The target was subunit 1 of molybdopterin converting factor, a small sulfur carrier in molybdenum cofactor synthesis.

Target sequence: MKVRILYFARLRETLSIDEETIELPERTTVETLLGILKNRHQALRRLRFLVAVNAEYASPNRGLREGDVIALFPPVSGG

Starting nanobody: QVQLVESGGGLVQPGGRLRLSCAASGFTSRILLMQWYRQSPGTERELVAAILTGDGRADYGDSVKGRFTISRDNAKTTVYLEMNSLKPEDTATYYCSADDPRGDYWGRGTQVTVSS

This is the structural model for those sequences.
């Protein structure tokens, strides 16, 4: 399945990327996706961020679907 | 693409309240995240509040938590910042921002002045 990743604010600036499309195994969770993204972008390991799926806050165990839009953005208070 | 128009600022006494509005327009399909920033002269711009448009979940900076409320209309094209218990240190130009895959969009800001 394919999903879109959007990087906001300092994440976009630090990674020099605003979005990417990634192909994932079926039933991939948010937690698994974050592990994949941190391997692709080592700088994510030192950044604090929150995750939304289709503009809704997502739990680590939430399963992803074809065409999902995943947004990574910094927390207001931790940022 | 996205145009952001802030309004609702003004002069208010300490302990007062104001409601700021931010209207977003343009050909951007879905706005995922909307934010309020503020800046006083000689300081860095401070992120004050953010809201996810899908579920309405909000996050706040420590200096405003419990006093400010960010919200959105049903069409998710207008975002509000309700400011209560205002303090002189809340004096700043307030800017809204919308999700932007290509860069930062900022309005001209709206001035909030809290003084006796």
């Amino acid at each position: 399945m394919k999903v879109r990743i959007l990087y906001f604010a300092r994440l976009r600036e630090t990674l020099s990327i605003d979005e990417e499309t990634i192909e994932l195994p079926e039933r991939t969770t948010v937690e698994t996706l974050l592990g994949i993204l941190k391997n692709r972008h080592q700088a994510l390991r030192r950044l604090r961020f929150l995750v939304a799926v289709n503009a809704e806050y997502a739990s680590p165990n939430r399963g992803l679907r074809e065409g999902d839009v995943i947004a990574l953005f910094p927390p207001v208070s931790g940022g | 693409q996205v145009q952001l128009v802030e309004s609702g600022g003004g002069l208010v006494q300490p302990g007062g309240r104001l409601r700021l509005s931010c209207a977003a327009s343009g050909f951007t399909s879905r706005i995922l995240l909307m934010q309020w920033y503020r800046q006083s002269p000689g300081t860095e711009r401070e992120l004050v509040a953010a809201i996810l448009t899908g579920d309405g979940r909000a996050d706040y900076g420590d200096s405003v938590k419990g006093r400010f409320t960010i919200s959105r209309d049903n069409a998710k094209t207008t975002v509000y910042l309700e400011m209560n218990s205002l303090k002189p240190e809340d004096t700043a130009t307030y800017y809204c921002s919308a999700d932007d895959p290509r860069g930062d969009y900022w309005g001209r800001g709206t001035q909030v002045t809290v003084s006796s």

The site on the target spanned strands bearing Arg4, Leu6, Phe8 and Phe73, a helix bearing Arg12, a loop from Asn54 to Tyr57, and the tail around Val76 and Ser77. Residues are numbered sequentially along each chain, not by an antibody scheme.

All structures here were predicted, and every binding outcome was computed from their interfaces rather than measured. Each variant was made from, and compared with, the best design up to that point, called the parent.

## Variant 1: A50T and P101E

The binder's Ala50, in CDR2, only grazed target Val76, while Pro101, in CDR3, brushed the target's Arg12, Asp18 and Glu19. With both swapped, predicted binding was greatly improved, and this variant became the parent.

Glu101 formed a salt bridge and a backbone hydrogen bond with target Arg4, and Thr50 lightly touched Phe73 and Val76. The backbone of binder Asp62 also gained a hydrogen bond to target Ser77. The new charge pair was a plausible source of the gain, but neither swap was tested alone.

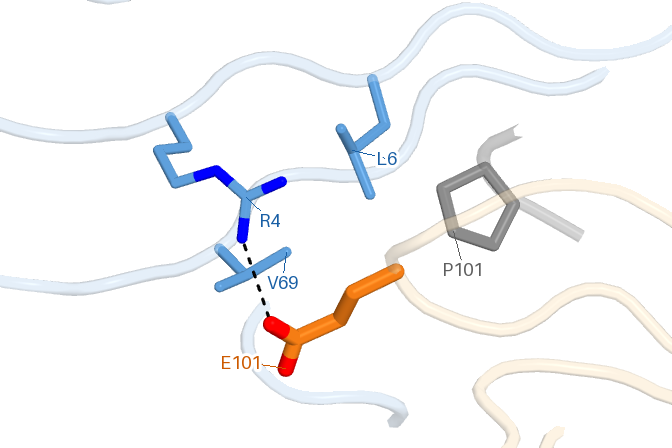
P101E near target Arg4, Leu6 and Val69, with the old binder laid onto the new pose; in the close-ups, old side chains are gray, new ones orange and target residues blue. Each close-up shows one of several predicted models, with close polar atoms joined by dashes; some don't hold up in repeat predictions, and the text doesn't count them.

## Variant 2: G54K

Gly54, in the binder's CDR2, made a backbone-to-backbone hydrogen bond with target Ala55. The lysine variant underperformed in silico and was dropped.

Lys54 kept that bond and packed against Ala55 and Glu56, but binder Asp55 now lay close to the like charge of target Glu56. Adding a side chain may have nudged this part of CDR2 into a less comfortable fit, despite the extra contact.

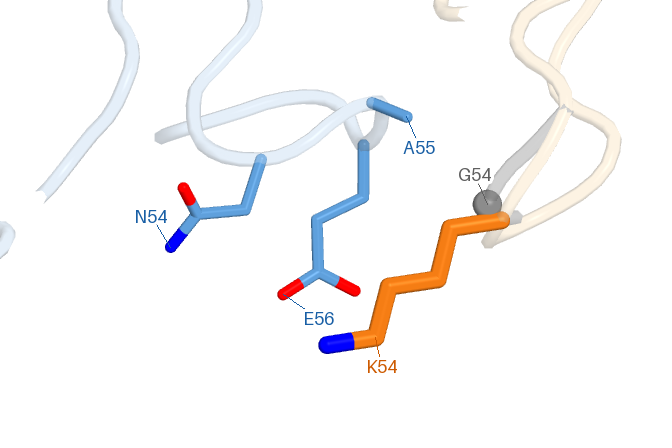
G54K beside target Asn54, Ala55 and Glu56.

## Variant 3: D59S

The binder's Asp59, also in CDR2, lay against target Val76 and hydrogen-bonded to its backbone. Serine reduced predicted binding, so the parent stood.

Ser59 hardly reached Val76, and the hydrogen bonds from binder framework residues Tyr60 and Asp62 to target Ser77 disappeared too. Aspartate's bond to the backbone probably held the target's tail where those neighbours could engage it.

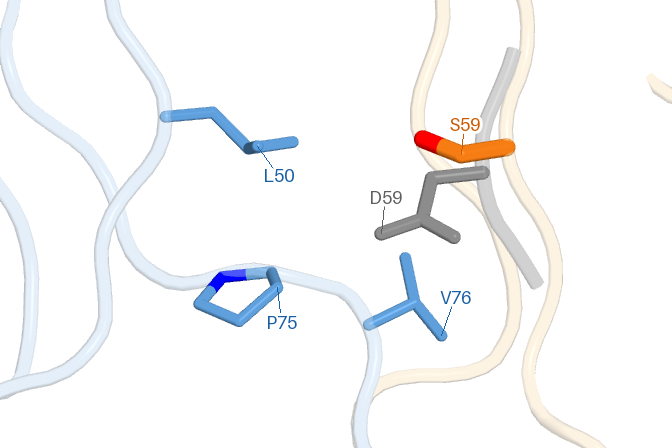
D59S with target Leu50, Pro75 and Val76.

## Variant 4: R30K and D55I

Arg30, in the binder's CDR1, rested on target Asn54 and hydrogen-bonded to its backbone. Asp55, in CDR2, packed against target Glu56 and bonded to the backbone of Tyr57. The predicted effect of the pair was strongly negative, and neither was kept.

No reliable bound arrangement emerged. Isoleucine's side chain cannot hydrogen-bond, and lysine lacks arginine's broad bonding group, so either swap could have loosened the hold on this target loop.

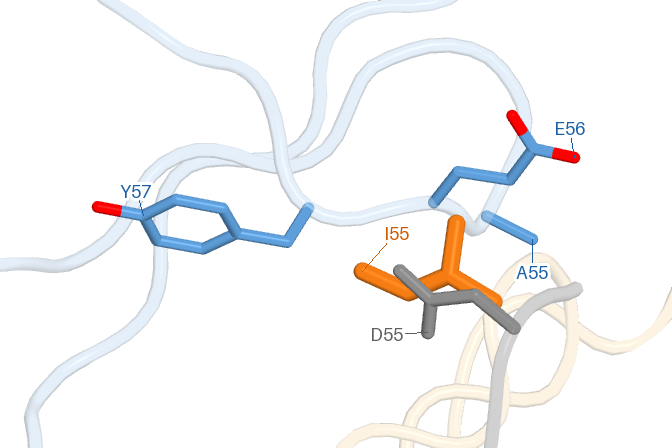
D55I near target Ala55, Glu56 and Tyr57, with the variant laid onto the earlier design's pose.

## Variant 5: G54L

This swap put leucine at binder Gly54, the backbone partner of target Ala55. Predicted binding was sharply reduced, and the glycine stayed.

The model could not place the binder with confidence. Since both lysine and leucine fared worse than glycine, the position probably had little room for a large side chain, or needed a backbone shape that glycine adopts most easily.

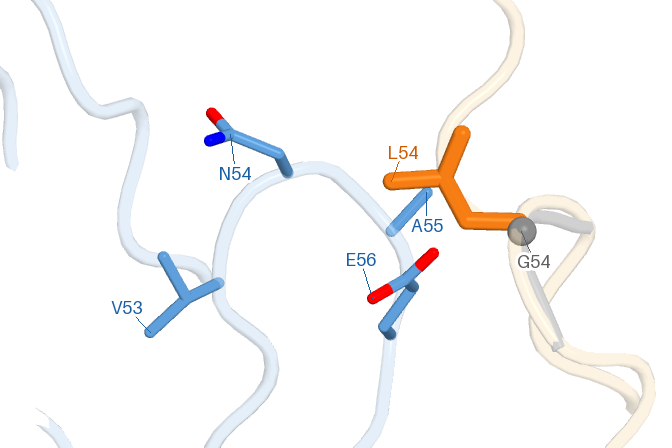
G54L laid onto the earlier design's pose, beside target Val53, Asn54, Ala55 and Glu56.

## Variant 6: D55I and D99S

The binder's Asp55 contacted target Glu56 and the Tyr57 backbone, while Asp99, in CDR3, lay against target Phe8. This variant underperformed badly in silico and was discarded.

The docking was too uncertain to read contacts from. D55I had now appeared in two heavy losses, which cast suspicion on removing its hydrogen bond, but each time a second swap could have been responsible.

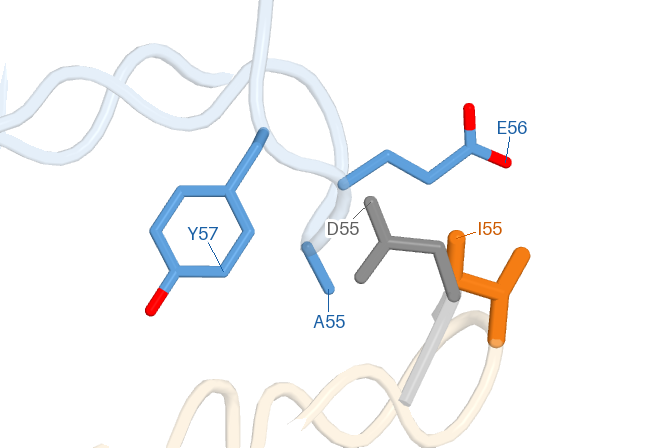
D55I with target Ala55, Glu56 and Tyr57.

## Variant 7: D59N

Asparagine, similar in size but uncharged, replaced the binder's Asp59, which touched target Val76 and bonded to its backbone. The predicted effect was negative, leaving the parent in place.

Asn59 still packed against Val76 but lost the hydrogen bond, and binder Tyr60 and Asp62 again let go of target Ser77. Taken with the serine result, this suggested that the carboxylate itself, a strong hydrogen-bond acceptor, secured the tail.

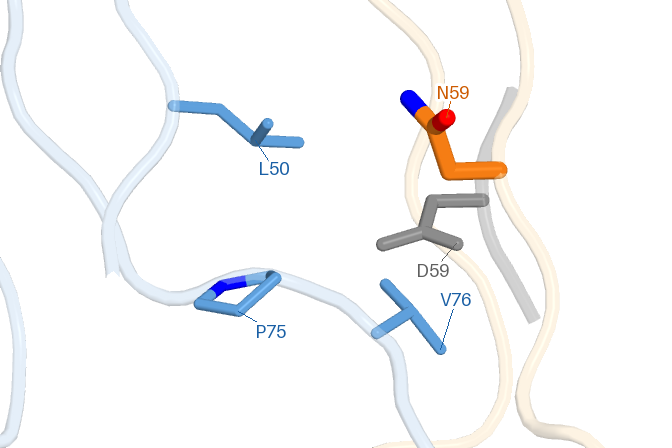
D59N beside target Leu50, Pro75 and Val76.

## Variant 8: R30P and R57K

The binder's Arg30 contacted target Asn54 and its backbone, and Arg57, in CDR2, leaned on target Tyr57. Together the swaps reduced predicted binding and were not carried forward.

Lys57 still leaned on the tyrosine, whereas Pro30 had no consistent contact with the target. The backbone bonds from binder Tyr60 and Asp62 to target Ser77 also went. Losing the hold on Asn54 was a reasonable explanation, though the two swaps could not be separated.

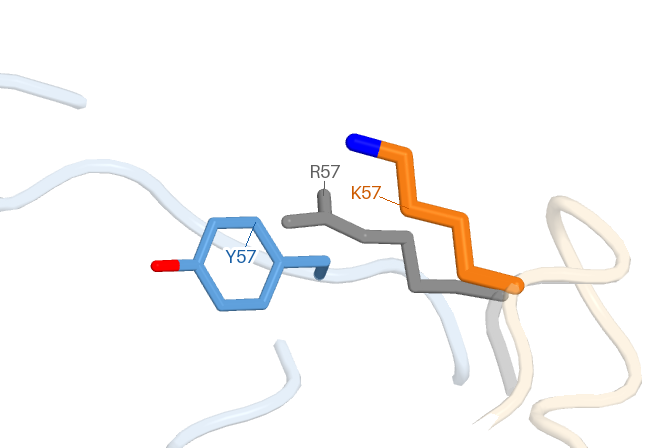
R57K next to target Tyr57.

## Variant 9: T50A and L52E

Binder Thr50, which skimmed target Phe73 and Val76, went back to alanine. Its CDR2 neighbour Leu52, nestled among target Ala52, Glu56, Tyr57 and Phe73, became glutamate. Predicted binding was heavily reduced, and the parent was retained.

No trustworthy complex was obtained. Glutamate would have put a charge in a largely nonpolar spot, next to the like charge of Glu56. That made L52E the likelier cause, although T50A may have contributed.

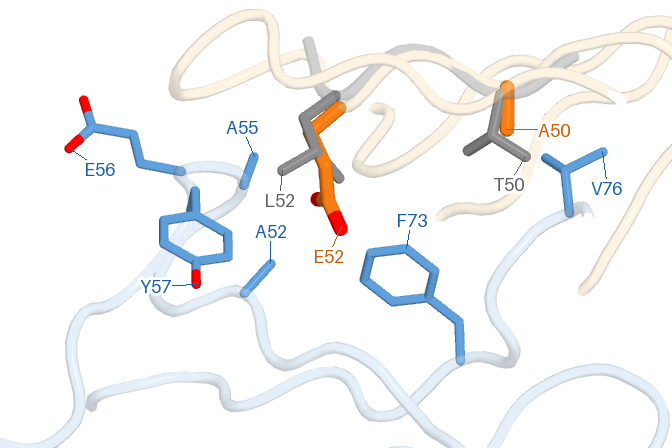
L52E and T50A laid onto the earlier design's pose, with target Ala52, Ala55, Glu56, Tyr57, Phe73 and Val76.

## Variant 10: L33P

Leu33, in the binder's CDR1, packed against the ring of target Phe73. With proline there, the predicted effect was large and negative, so leucine remained.

The binder had no convincing placement. Proline has less reach, restricts the backbone and lacks an amide hydrogen, so it may have both removed the hydrophobic contact and distorted CDR1.

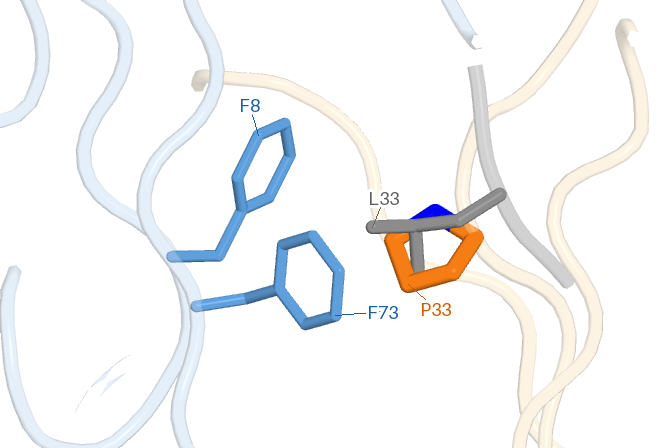
L33P near target Phe8 and Phe73.

## Variant 11: L32A

The adjacent CDR1 residue, binder Leu32, rested on target Phe8. The alanine variant underperformed by a wide margin in silico and was set aside.

Its binding mode could not be modelled reliably. A lone methyl group was probably too small to cover the hydrophobic surface around Phe8.

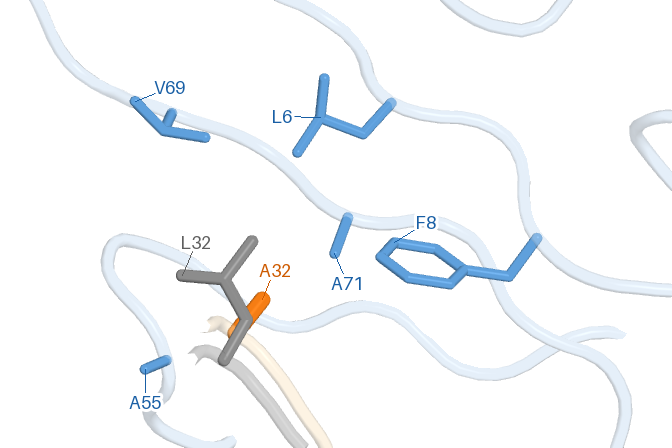
L32A with target Leu6, Phe8, Ala55, Val69 and Ala71.

## Variant 12: D104I

Asp104, in the binder's CDR3, formed a salt bridge with target Arg12. Swapping it for isoleucine greatly reduced predicted binding, and the aspartate was kept.

The prediction gave no dependable complex. Isoleucine cannot pair with arginine's positive charge, so CDR3 likely lost an anchor on the target's helix.

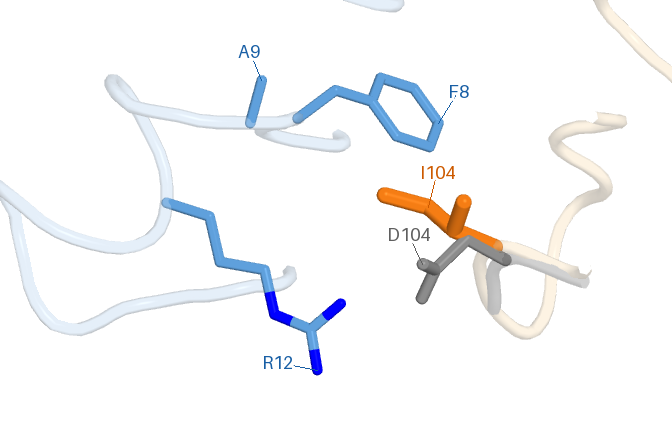
D104I beside target Phe8, Ala9 and Arg12.

## Variant 13: L32I

Binder Leu32, in contact with target Phe8, was exchanged for its isomer isoleucine. This variant far outperformed the parent in silico and took its place.

Ile32 packed against both Phe8 and Ala55. In addition, binder Leu33 now reached Phe8, and Asp99 formed a salt bridge with target Arg12. Isoleucine retains the bulk that alanine lacked but branches closer to the backbone, a shape that seemed to seat both CDR1 and CDR3 better.

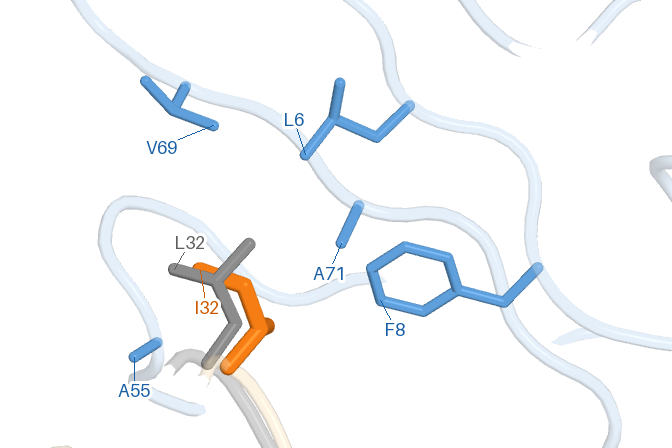
L32I among target Leu6, Phe8, Ala55, Val69 and Ala71.

## Variant 14: T50P

The binder's Thr50 made only glancing contact with target Val76. Proline left predicted binding essentially unchanged, and the parent kept its threonine.

Pro50 packed more fully against Val76, and binder Leu52 added a contact with target Ala55, but Asp59 lost its hydrogen bond to the Val76 backbone. The gains and the loss may have cancelled.

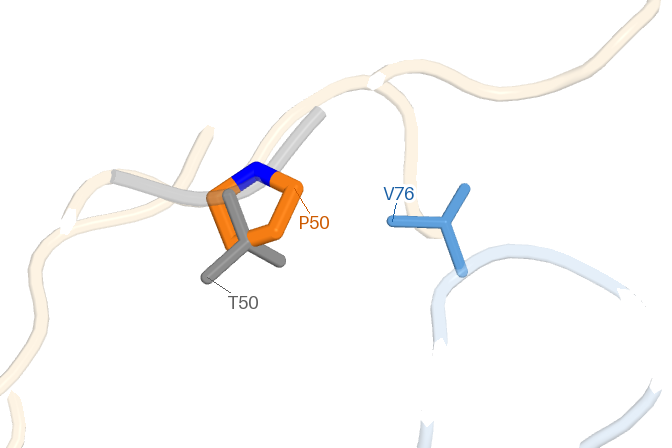
T50P next to target Val76.

## Variant 15: R57V

Here the binder's Arg57, which lay against target Tyr57, became valine. Predicted binding was improved, and the variant became the new parent.

Val57 packed against the same tyrosine, so the contacts did not explain the gain. One possibility was that a compact nonpolar group met the ring without the cost of immobilising a long, flexible side chain.

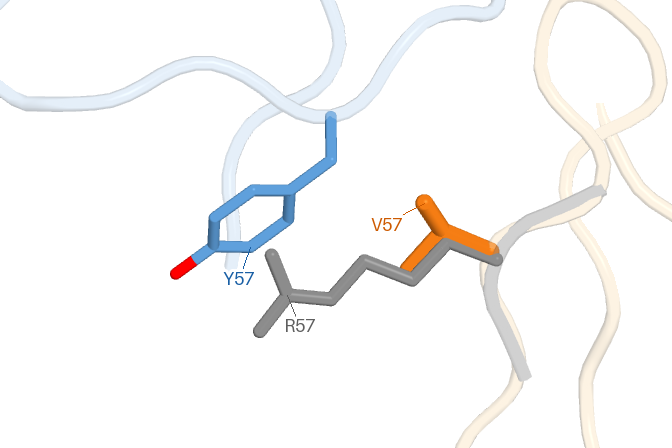
R57V against target Tyr57.

## Variant 16: I32L

Binder Ile32, touching target Phe8 and Ala55, was returned to leucine. The predicted effect was negative, so isoleucine stayed.

Leu32 touched Phe8 but not Ala55, and the salt bridge between binder Asp99 and target Arg12 was lost. This mirrored the forward swap and supported the idea that shape mattered here as well as hydrophobicity.

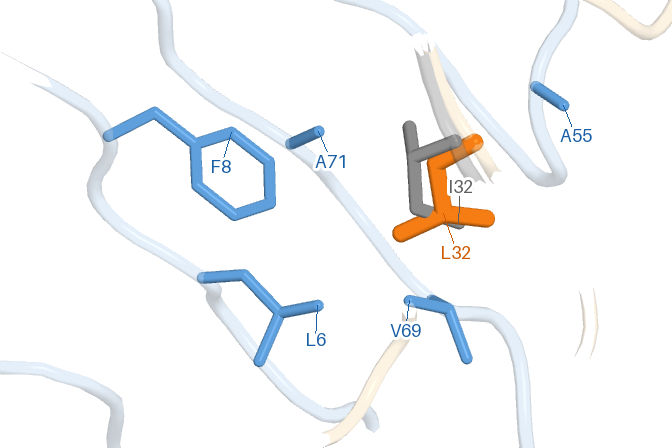
I32L with target Leu6, Phe8, Ala55, Val69 and Ala71.

## The resulting design

The best design overall was variant 15, carrying L32I, A50T, R57V and P101E. It far outperformed the starting nanobody in silico, and its interface was predicted with confidence.

Final sequence: QVQLVESGGGLVQPGGRLRLSCAASGFTSRIILMQWYRQSPGTERELVATILTGDGVADYGDSVKGRFTISRDNAKTTVYLEMNSLKPEDTATYYCSADDERGDYWGRGTQVTVSS

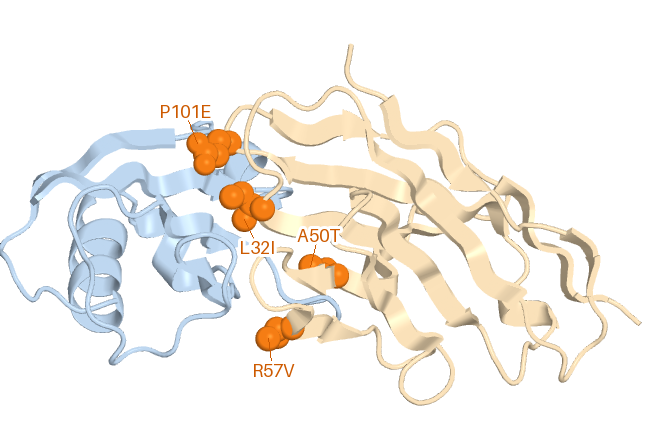
The whole final complex, with the target pale blue, the binder pale orange and side chains that differ from the start as orange spheres.

## What this target wants from a binder

The predictions favored a hydrophobic centre over the target's Phe8 and Phe73, supplied by binder Ile32, Leu33 and Leu52. At binder position 32, isoleucine was preferred to leucine, and alanine fared poorly. Valine at binder position 57 was enough to meet target Tyr57, while position 50 accepted threonine or proline.

Around that centre, they favored acidic CDR3 residues facing the target's arginines: Asp104 and Asp99 at Arg12, and Glu101 at Arg4. Only Asp104 was tested alone. Binder Gly54 suited the backbone pairing with target Ala55, and Asp59 suited the backbone of Val76, apparently helping Tyr60 and Asp62 hold target Ser77. Binder Arg30 and Asp55 also seemed worth keeping against the target's Asn54 to Tyr57 loop, though that evidence came from paired swaps.

On the binder, the predictions argued against large side chains at 54, proline at 33, a small residue at 32, loss of the carboxylate at 59 or 104 and, less certainly, a negative charge at 52.